The target is a cell wall assembly protein from Bacillota, possibly a single domain of it: MKIDEKTSVKPFPSDERIAWFEQSYRIKLPQSYIDFLKKYNGATPITNVLKIDRQEYVIERFLCLLDNPKEHSVDGWYDLTSVLTQLDGRLIDDEELIGMNIIPIAAMFAGDFICLDFRNSENPEIVIWDHEESEELEPATTVIASSFEEFLTMLS

The starting design is a 67-residue minibinder: GKWVYFMREYENEEQMEEVIEEIKKLVKDEKDYEHLADMVRHHEDINEMLGLPYRFRALILVDEENQ

A model of the two together, with the target as the first chain:
């Protein structure tokens, strides 16, 4: 896995900002993802291809965690909370369980997202969220990895 | 307490402050209220940036004994 570090978005998120995010959405981010955010915040992978069952998926960029997204023109649209807000109810499959249990972490070309999926475990799987098939309260997802660490090994 | 789904829509800052005040009446823990108020304001900034309807959505802890 190779990341274009020059595309990282500053300032890098503080521990306080990460804790704020976790509290806001009632989740605990995997430490491997926290470490990734602190090192590469919103960067573009050089190895940006996923090959799954003879299909190829291309990652546009990772999402970032920003204190004030509106102060960042382009990068603000790729903030974790910005994407959560934009996708909204299409990430939720149970009206009574709020804390967006599907958390987008990377944008793919054409509008799909790679997400941490907390719906079945505190240790989230990695899924592709399909924007064309997802509807309000009916997210359409495909599991692609059992952990963020495994997902990173799949990028070529 | 009891976790309750909370969703409100608003069109301006005055209505946003009414949502924050409503949360204050529902939420027992002052620190939890302060966090939720901050979330509302953060999402307001995001909705403005994205040109989206002003909406706040969260699971909040409400004191059942005060219903």
């Amino acid at each position: 896995m190779k990341i274009d570090e020059k595309t990282s978005v500053k300032p890098f998120p503080s521990d306080e900002r990460i804790a704020w995010f976790e509290q806001s959405y009632r989740i605990k981010l995997p430490q491997s993802y926290i470490d990734f955010l602190k090192k590469y915040n919103g960067a573009t992978p050089i190895t940006n291809v996923l090959k799954i069952d003879r299909q190829e998926y291309v990652i546009e960029r990772f999402l970032c965690l920003l204190d004030n997204p509106k102060e960042h023109s382009v990068d603000g649209w790729y903030d974790l909370t910005s994407v959560l807000t934009q996708l909204d109810g299409r990430l939720i499959d149970d009206e009574e369980l709020i804390g967006m249990n599907i958390i987008p972490i990377a944008a793919m070309f054409a509008g799909d997202f790679i997400c941490l999926d907390f719906r079945n475990s505190e240790n989230p799987e990695i899924v592709i969220w399909d924007h064309e098939e997802s509807e309000e309260l009916e997210p359409a997802t495909t599991v692609i990895a059992s952990s963020f660490e495994e997902f990173l090994t799949m990028l070529s | 307490g009891k976790w309750v789904y909370f969703m409100r829509e608003y069109e301006n800052e005055e209505q946003m402050e009414e949502v924050i005040e409503e949360i204050k009446k529902l939420v027992k823990d002052e620190k939890d209220y302060e966090h939720l108020a901050d979330m509302v304001r953060h999402h307001e900034d995001i909705n403005e940036m994205l040109g989206l309807p002003y909406r706040f959505r969260a699971l909040i802890l409400v004191d059942e004994e005060n219903q």

The binder's second helix lies along a largely helical site that includes target W20, S24, P69, K70, W77 and T85, while its strands reach target loop residues R26, D88 and I98. All structures and binding effects here are computed, not measured.

What does H42N+R57Y do to the starting design? The predicted effect is strongly negative. Originally, binder H42 hydrogen-bonds to target R17 and T81 and rests against W20 and P69, while binder R57 forms salt bridges with target D88 and E136. The variant has no reliable placement. Losing the ring, the charge or both could be responsible.

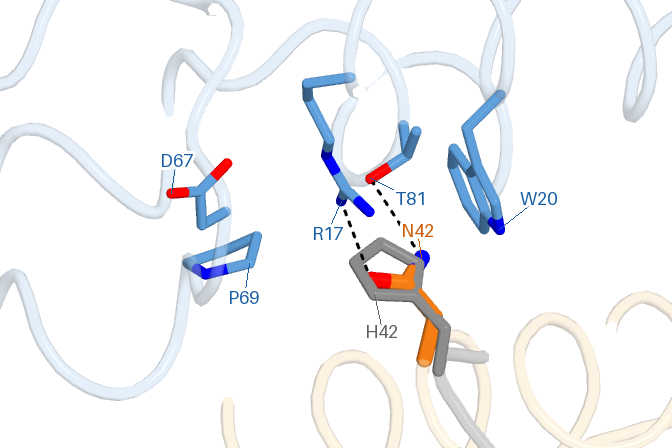
H42N is shown with the old side chain gray, the new one orange, and target R17, W20, D67, P69 and T81 blue. Dashes in these pictures mark polar contacts in a single prediction; the description keeps to bonds found in a majority of the models.

How does Y5F, in the first strand, fare? Predicted binding is much weaker. Binder Y5 lies against target I98, and removing just its hydroxyl leaves the complex uncertain. That packing contact does not explain so large a loss.

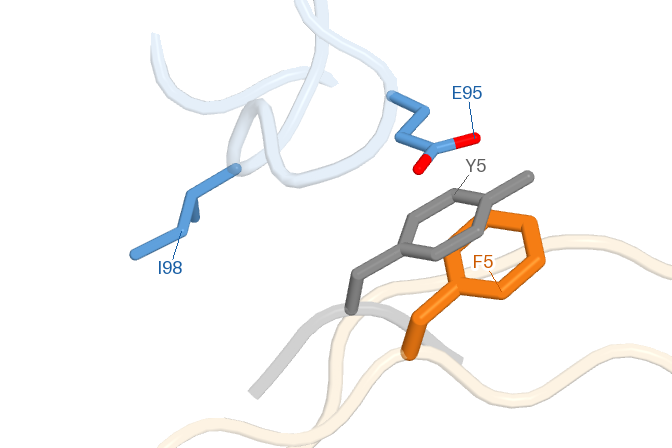
Y5F appears beside target E95 and I98.

What follows from D45M+L52I? This variant is predicted to bind more weakly. Binder D45, on the second helix, meets target K70, and binder loop residue L52 touches target T85 and Q86. No dependable arrangement emerges afterward. Removing an acid beside a lysine may hurt, but the changes are not separated.

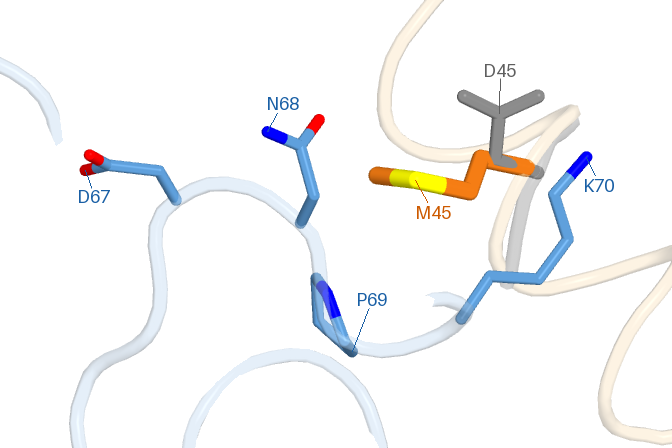
D45M is drawn with target D67, N68, P69 and K70.

What about H42Y+R57Y? The predicted effect is negative. Binder Y42 keeps histidine's packing partners and its hydrogen bond to target R17, trading the bond to T81 for others to D79 and the L66 backbone. Binder Y57 loses the salt bridges and only grazes target D88 and I92. Since the first step shares R57Y and fares worse, position 42 seems to suit a ring better than a small amide.

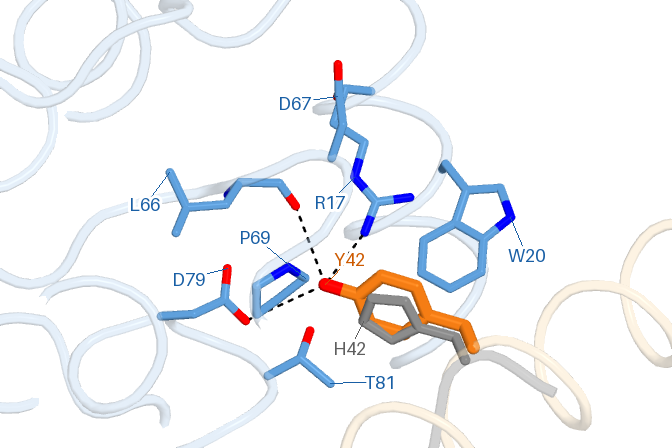
H42Y sits among target R17, W20, L66, P69, D79 and T81.

How does M39H+R57I compare with the start? It is predicted to bind far more weakly. The changes replace a flexible helix residue touching target S24 and the arginine paired with target D88 and E136, and the binder's position becomes unclear. Each replacement of R57 accompanies a loss, suggesting that its charge matters, though it is never changed alone.

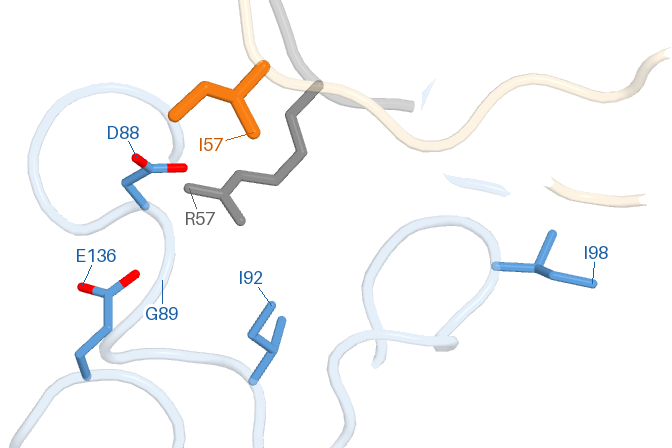
R57I is shown near target D88, I92, I98 and E136.

What happens with A58I+L59M, in the second strand? Predicted binding is weaker. Binder M59 retains leucine's contact with target I98 and adds E96, while binder I58 loses alanine's faint touch. Binder W3 gains target I98, but Y5 and R57 lose it, and binder L52 leaves target T85. The rearrangement may cost more than it adds.

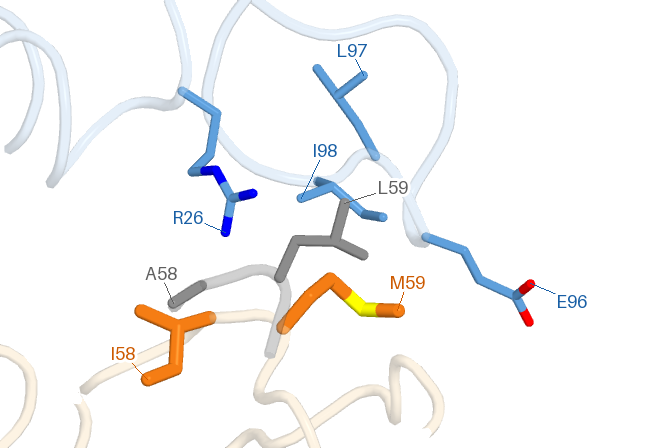
L59M and A58I appear with target R26, E96, L97 and I98.

Where does E48D+A58T leave the design? The predicted effect is negative. Binder E48 only brushes target K70 beforehand, as binder A58 does target I98, and the variant cannot be placed with confidence. Such faint contacts offer little explanation.

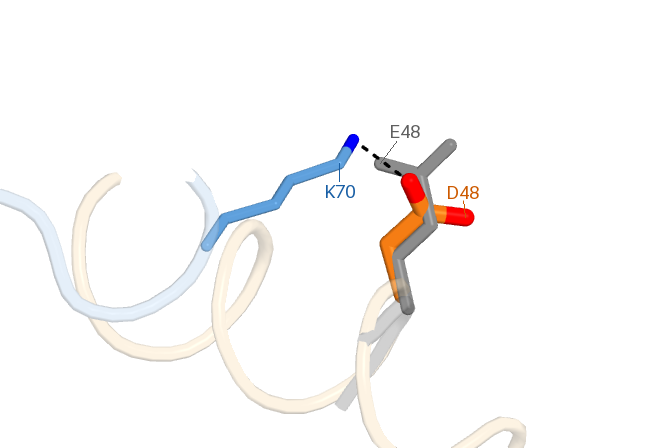
E48D is drawn beside target K70.

What does H43Q, in the second helix, do? The design is predicted to bind more tightly and becomes the current lead. Binder H43 hydrogen-bonds to target Y25, whereas Q43 bonds to target T85. Nearby, binder I46 shifts from target T81 to P69, and binder L50 replaces L52 against target T85. The flexible amide may let the helix settle more favorably.

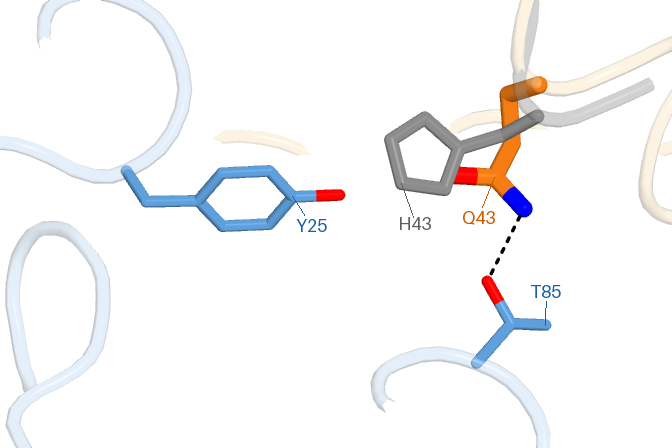
H43Q is shown with target Y25 and T85.

With Q43 carried forward, what comes of H35F? Predicted binding is far weaker. Binder H35, on the same helix, nestles against target W20, Q23 and S24 and hydrogen-bonds to that serine's side chain and backbone. Phenylalanine offers a ring without polar nitrogens, and no trustworthy complex results. This spot probably needs histidine's compact shape and hydrogen bonding.

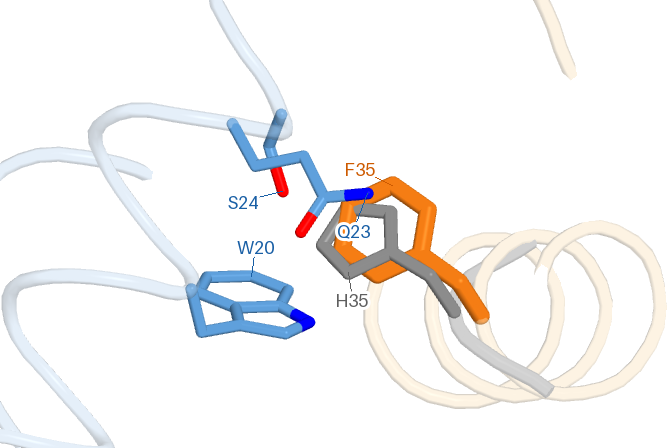
H35F appears against target W20, Q23 and S24.

How does the current lead respond to Y5F+M7K, both in the first strand? The predicted effect is positive, and both changes are kept. Binder Y5 touches target E96 in this background, and F5 reaches L97 as well. Position 7 makes no lasting contact with either side chain. K7 might complement the acidic target loop from a distance, but it is not tested alone. The contrast with the earlier Y5F step suggests that context matters.

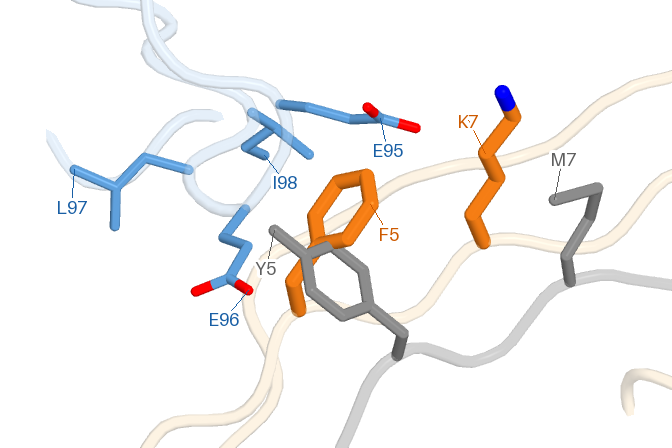
Y5F and M7K are drawn with target E95, E96, L97 and I98.

What is the result of I46T+E48M? The variant is predicted to bind much more weakly. Binder I46 spans target P69, S82 and T85, whereas the smaller, more polar T46 reaches only S82. Binder M48 gives up the salt bridge that E48 now makes with target K70, although binder D45 takes one up. Binder F5 and Q43 also lose contacts, so the disturbance seems to spread.

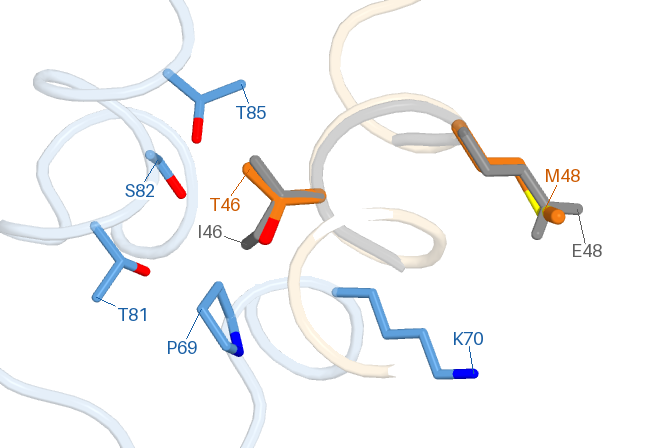
I46T and E48M are shown with target P69, K70, T81, S82 and T85.

What does F5Y+L36Y bring? Predicted binding is stronger, making this the current lead. The restored binder Y5 lies against target I98 instead of E96 and L97, and binder L59 packs against target R26 in place of a backbone hydrogen bond. Position 36, on the second helix, has no persistent target contact before or after. The contacts do not reveal which change is responsible.

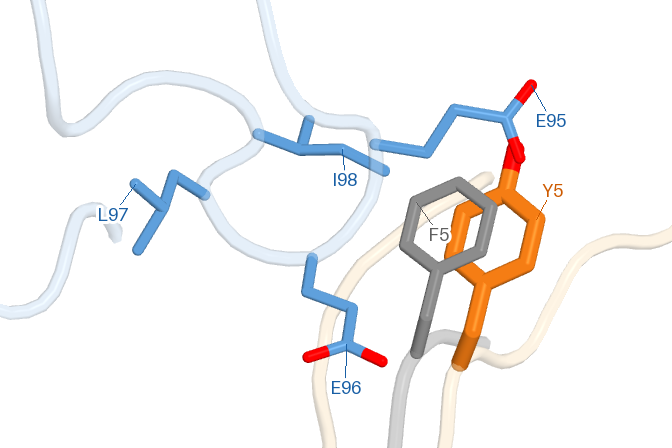
F5Y appears alongside target E95, E96, L97 and I98.

How does H35K+N47L turn out? The predicted effect is strongly negative. Binder H35 fits against target W20 and Q23 and bonds to S24, while binder N47 scarcely meets target T85. The variant has no well-defined bound position. Together with H35F, this points toward the lost histidine, although L47 may contribute.

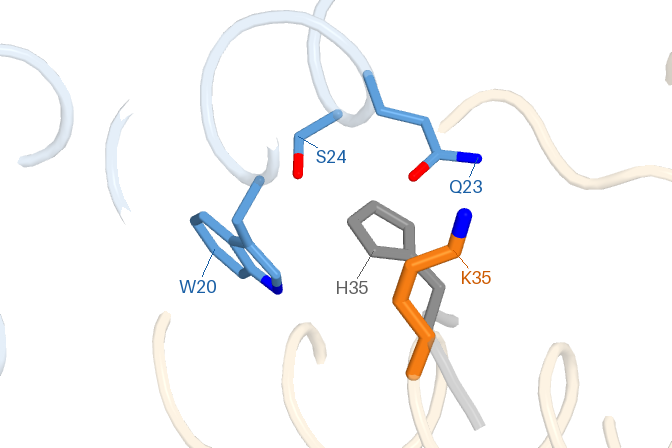
H35K is drawn with target W20, Q23 and S24.

What do we get from Q15E+Q43S? Predicted binding is essentially unchanged, and the current lead stays. Position 15, in the first helix, has no stable target contact either way. The shorter S43 loses the hydrogen bond to target T85, and binder Y5 leaves target I98. That bond therefore looks dispensable, and the earlier H43Q gain may owe something to removing histidine.

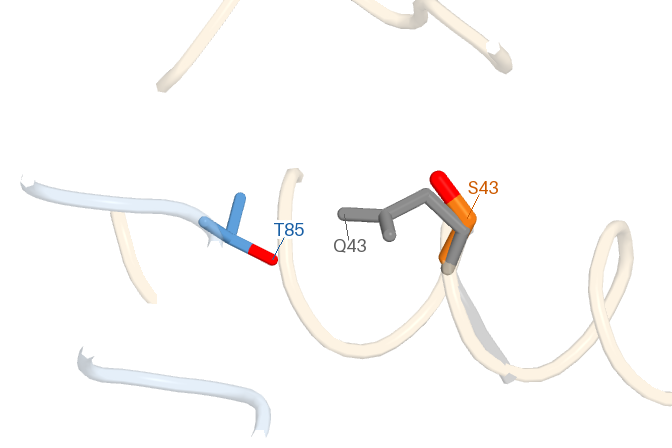
Q43S is shown next to target T85.

What is the effect of L50F+L59F? The design is predicted to bind more weakly. Binder F50 keeps target W77 and Q86 but exchanges T85 for S82, and binder F59 adds target I98 and M100 to R26. Meanwhile, binder H42 and Q43 lose their hydrogen bonds to target R17 and T85, respectively. The bulkier rings may gain packing at the expense of the helix's fit.

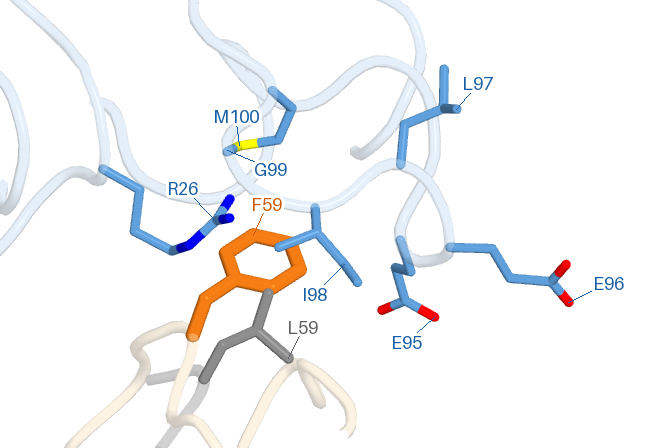
L59F appears with target R26 and the stretch from E95 to M100.

How does I46H+R55N fare? Predicted binding is much weaker. Binder I46 packs against target P69 and T85, and binder R55, in the second strand, pairs with target D88. With a polar ring at one position and no charge at the other, no convincing complex forms. Either change could account for this.

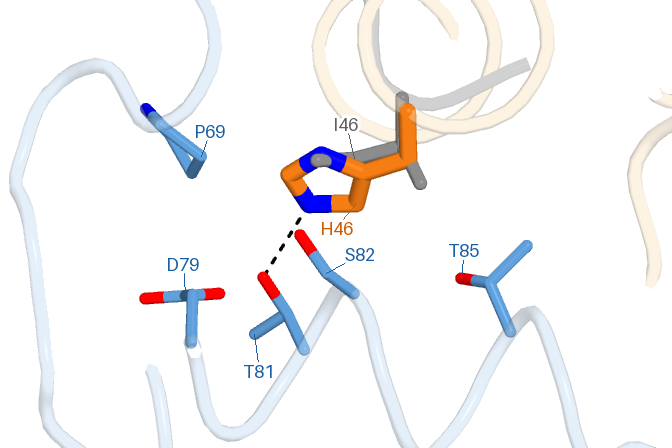
I46H is drawn among target P69, D79, T81, S82 and T85.

The best design overall carries M7K+L36Y+H43Q and is predicted to bind far more tightly than the start: GKWVYFKREYENEEQMEEVIEEIKKLVKDEKDYEHYADMVRHQEDINEMLGLPYRFRALILVDEENQ

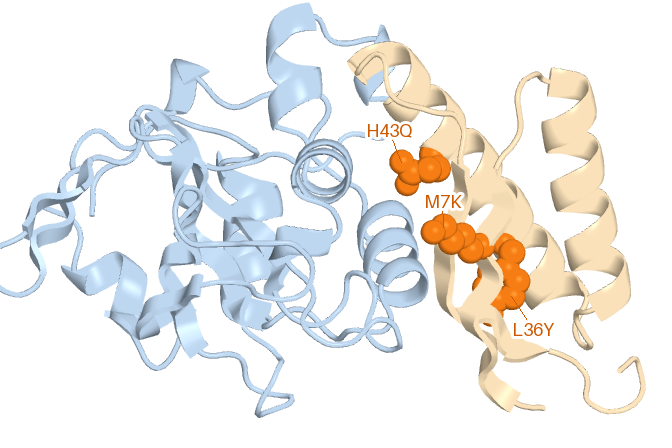
The final complex shows the target in pale blue and the binder in pale orange, with side chains that differ from the start as orange spheres.

The predictions favor a binder whose second helix combines polar rings with aliphatic packing. They prefer histidine at binder position 35, against target W20 and S24, and retain it at 42, against target R17 and T81. Binder I46, M49 and L50 cover the patch around target P69, W77 and T85. Position 43 does better with glutamine than histidine, and serine appears tolerated. Charges are complementary, with binder D45 and E48 beside target K70, and binder R55 and R57 facing target D88. On the strands, binder W3 and L59 meet target R26, and binder Y5 meets target I98. Binder K7 and Y36 accompany predicted gains without steady contacts, so their roles remain uncertain.

The predictions disfavor replacing binder H35, making position 46 polar, removing either interface arginine, or enlarging L50 and L59 together. Of these warnings, only the one about H35 rests on a change tested alone.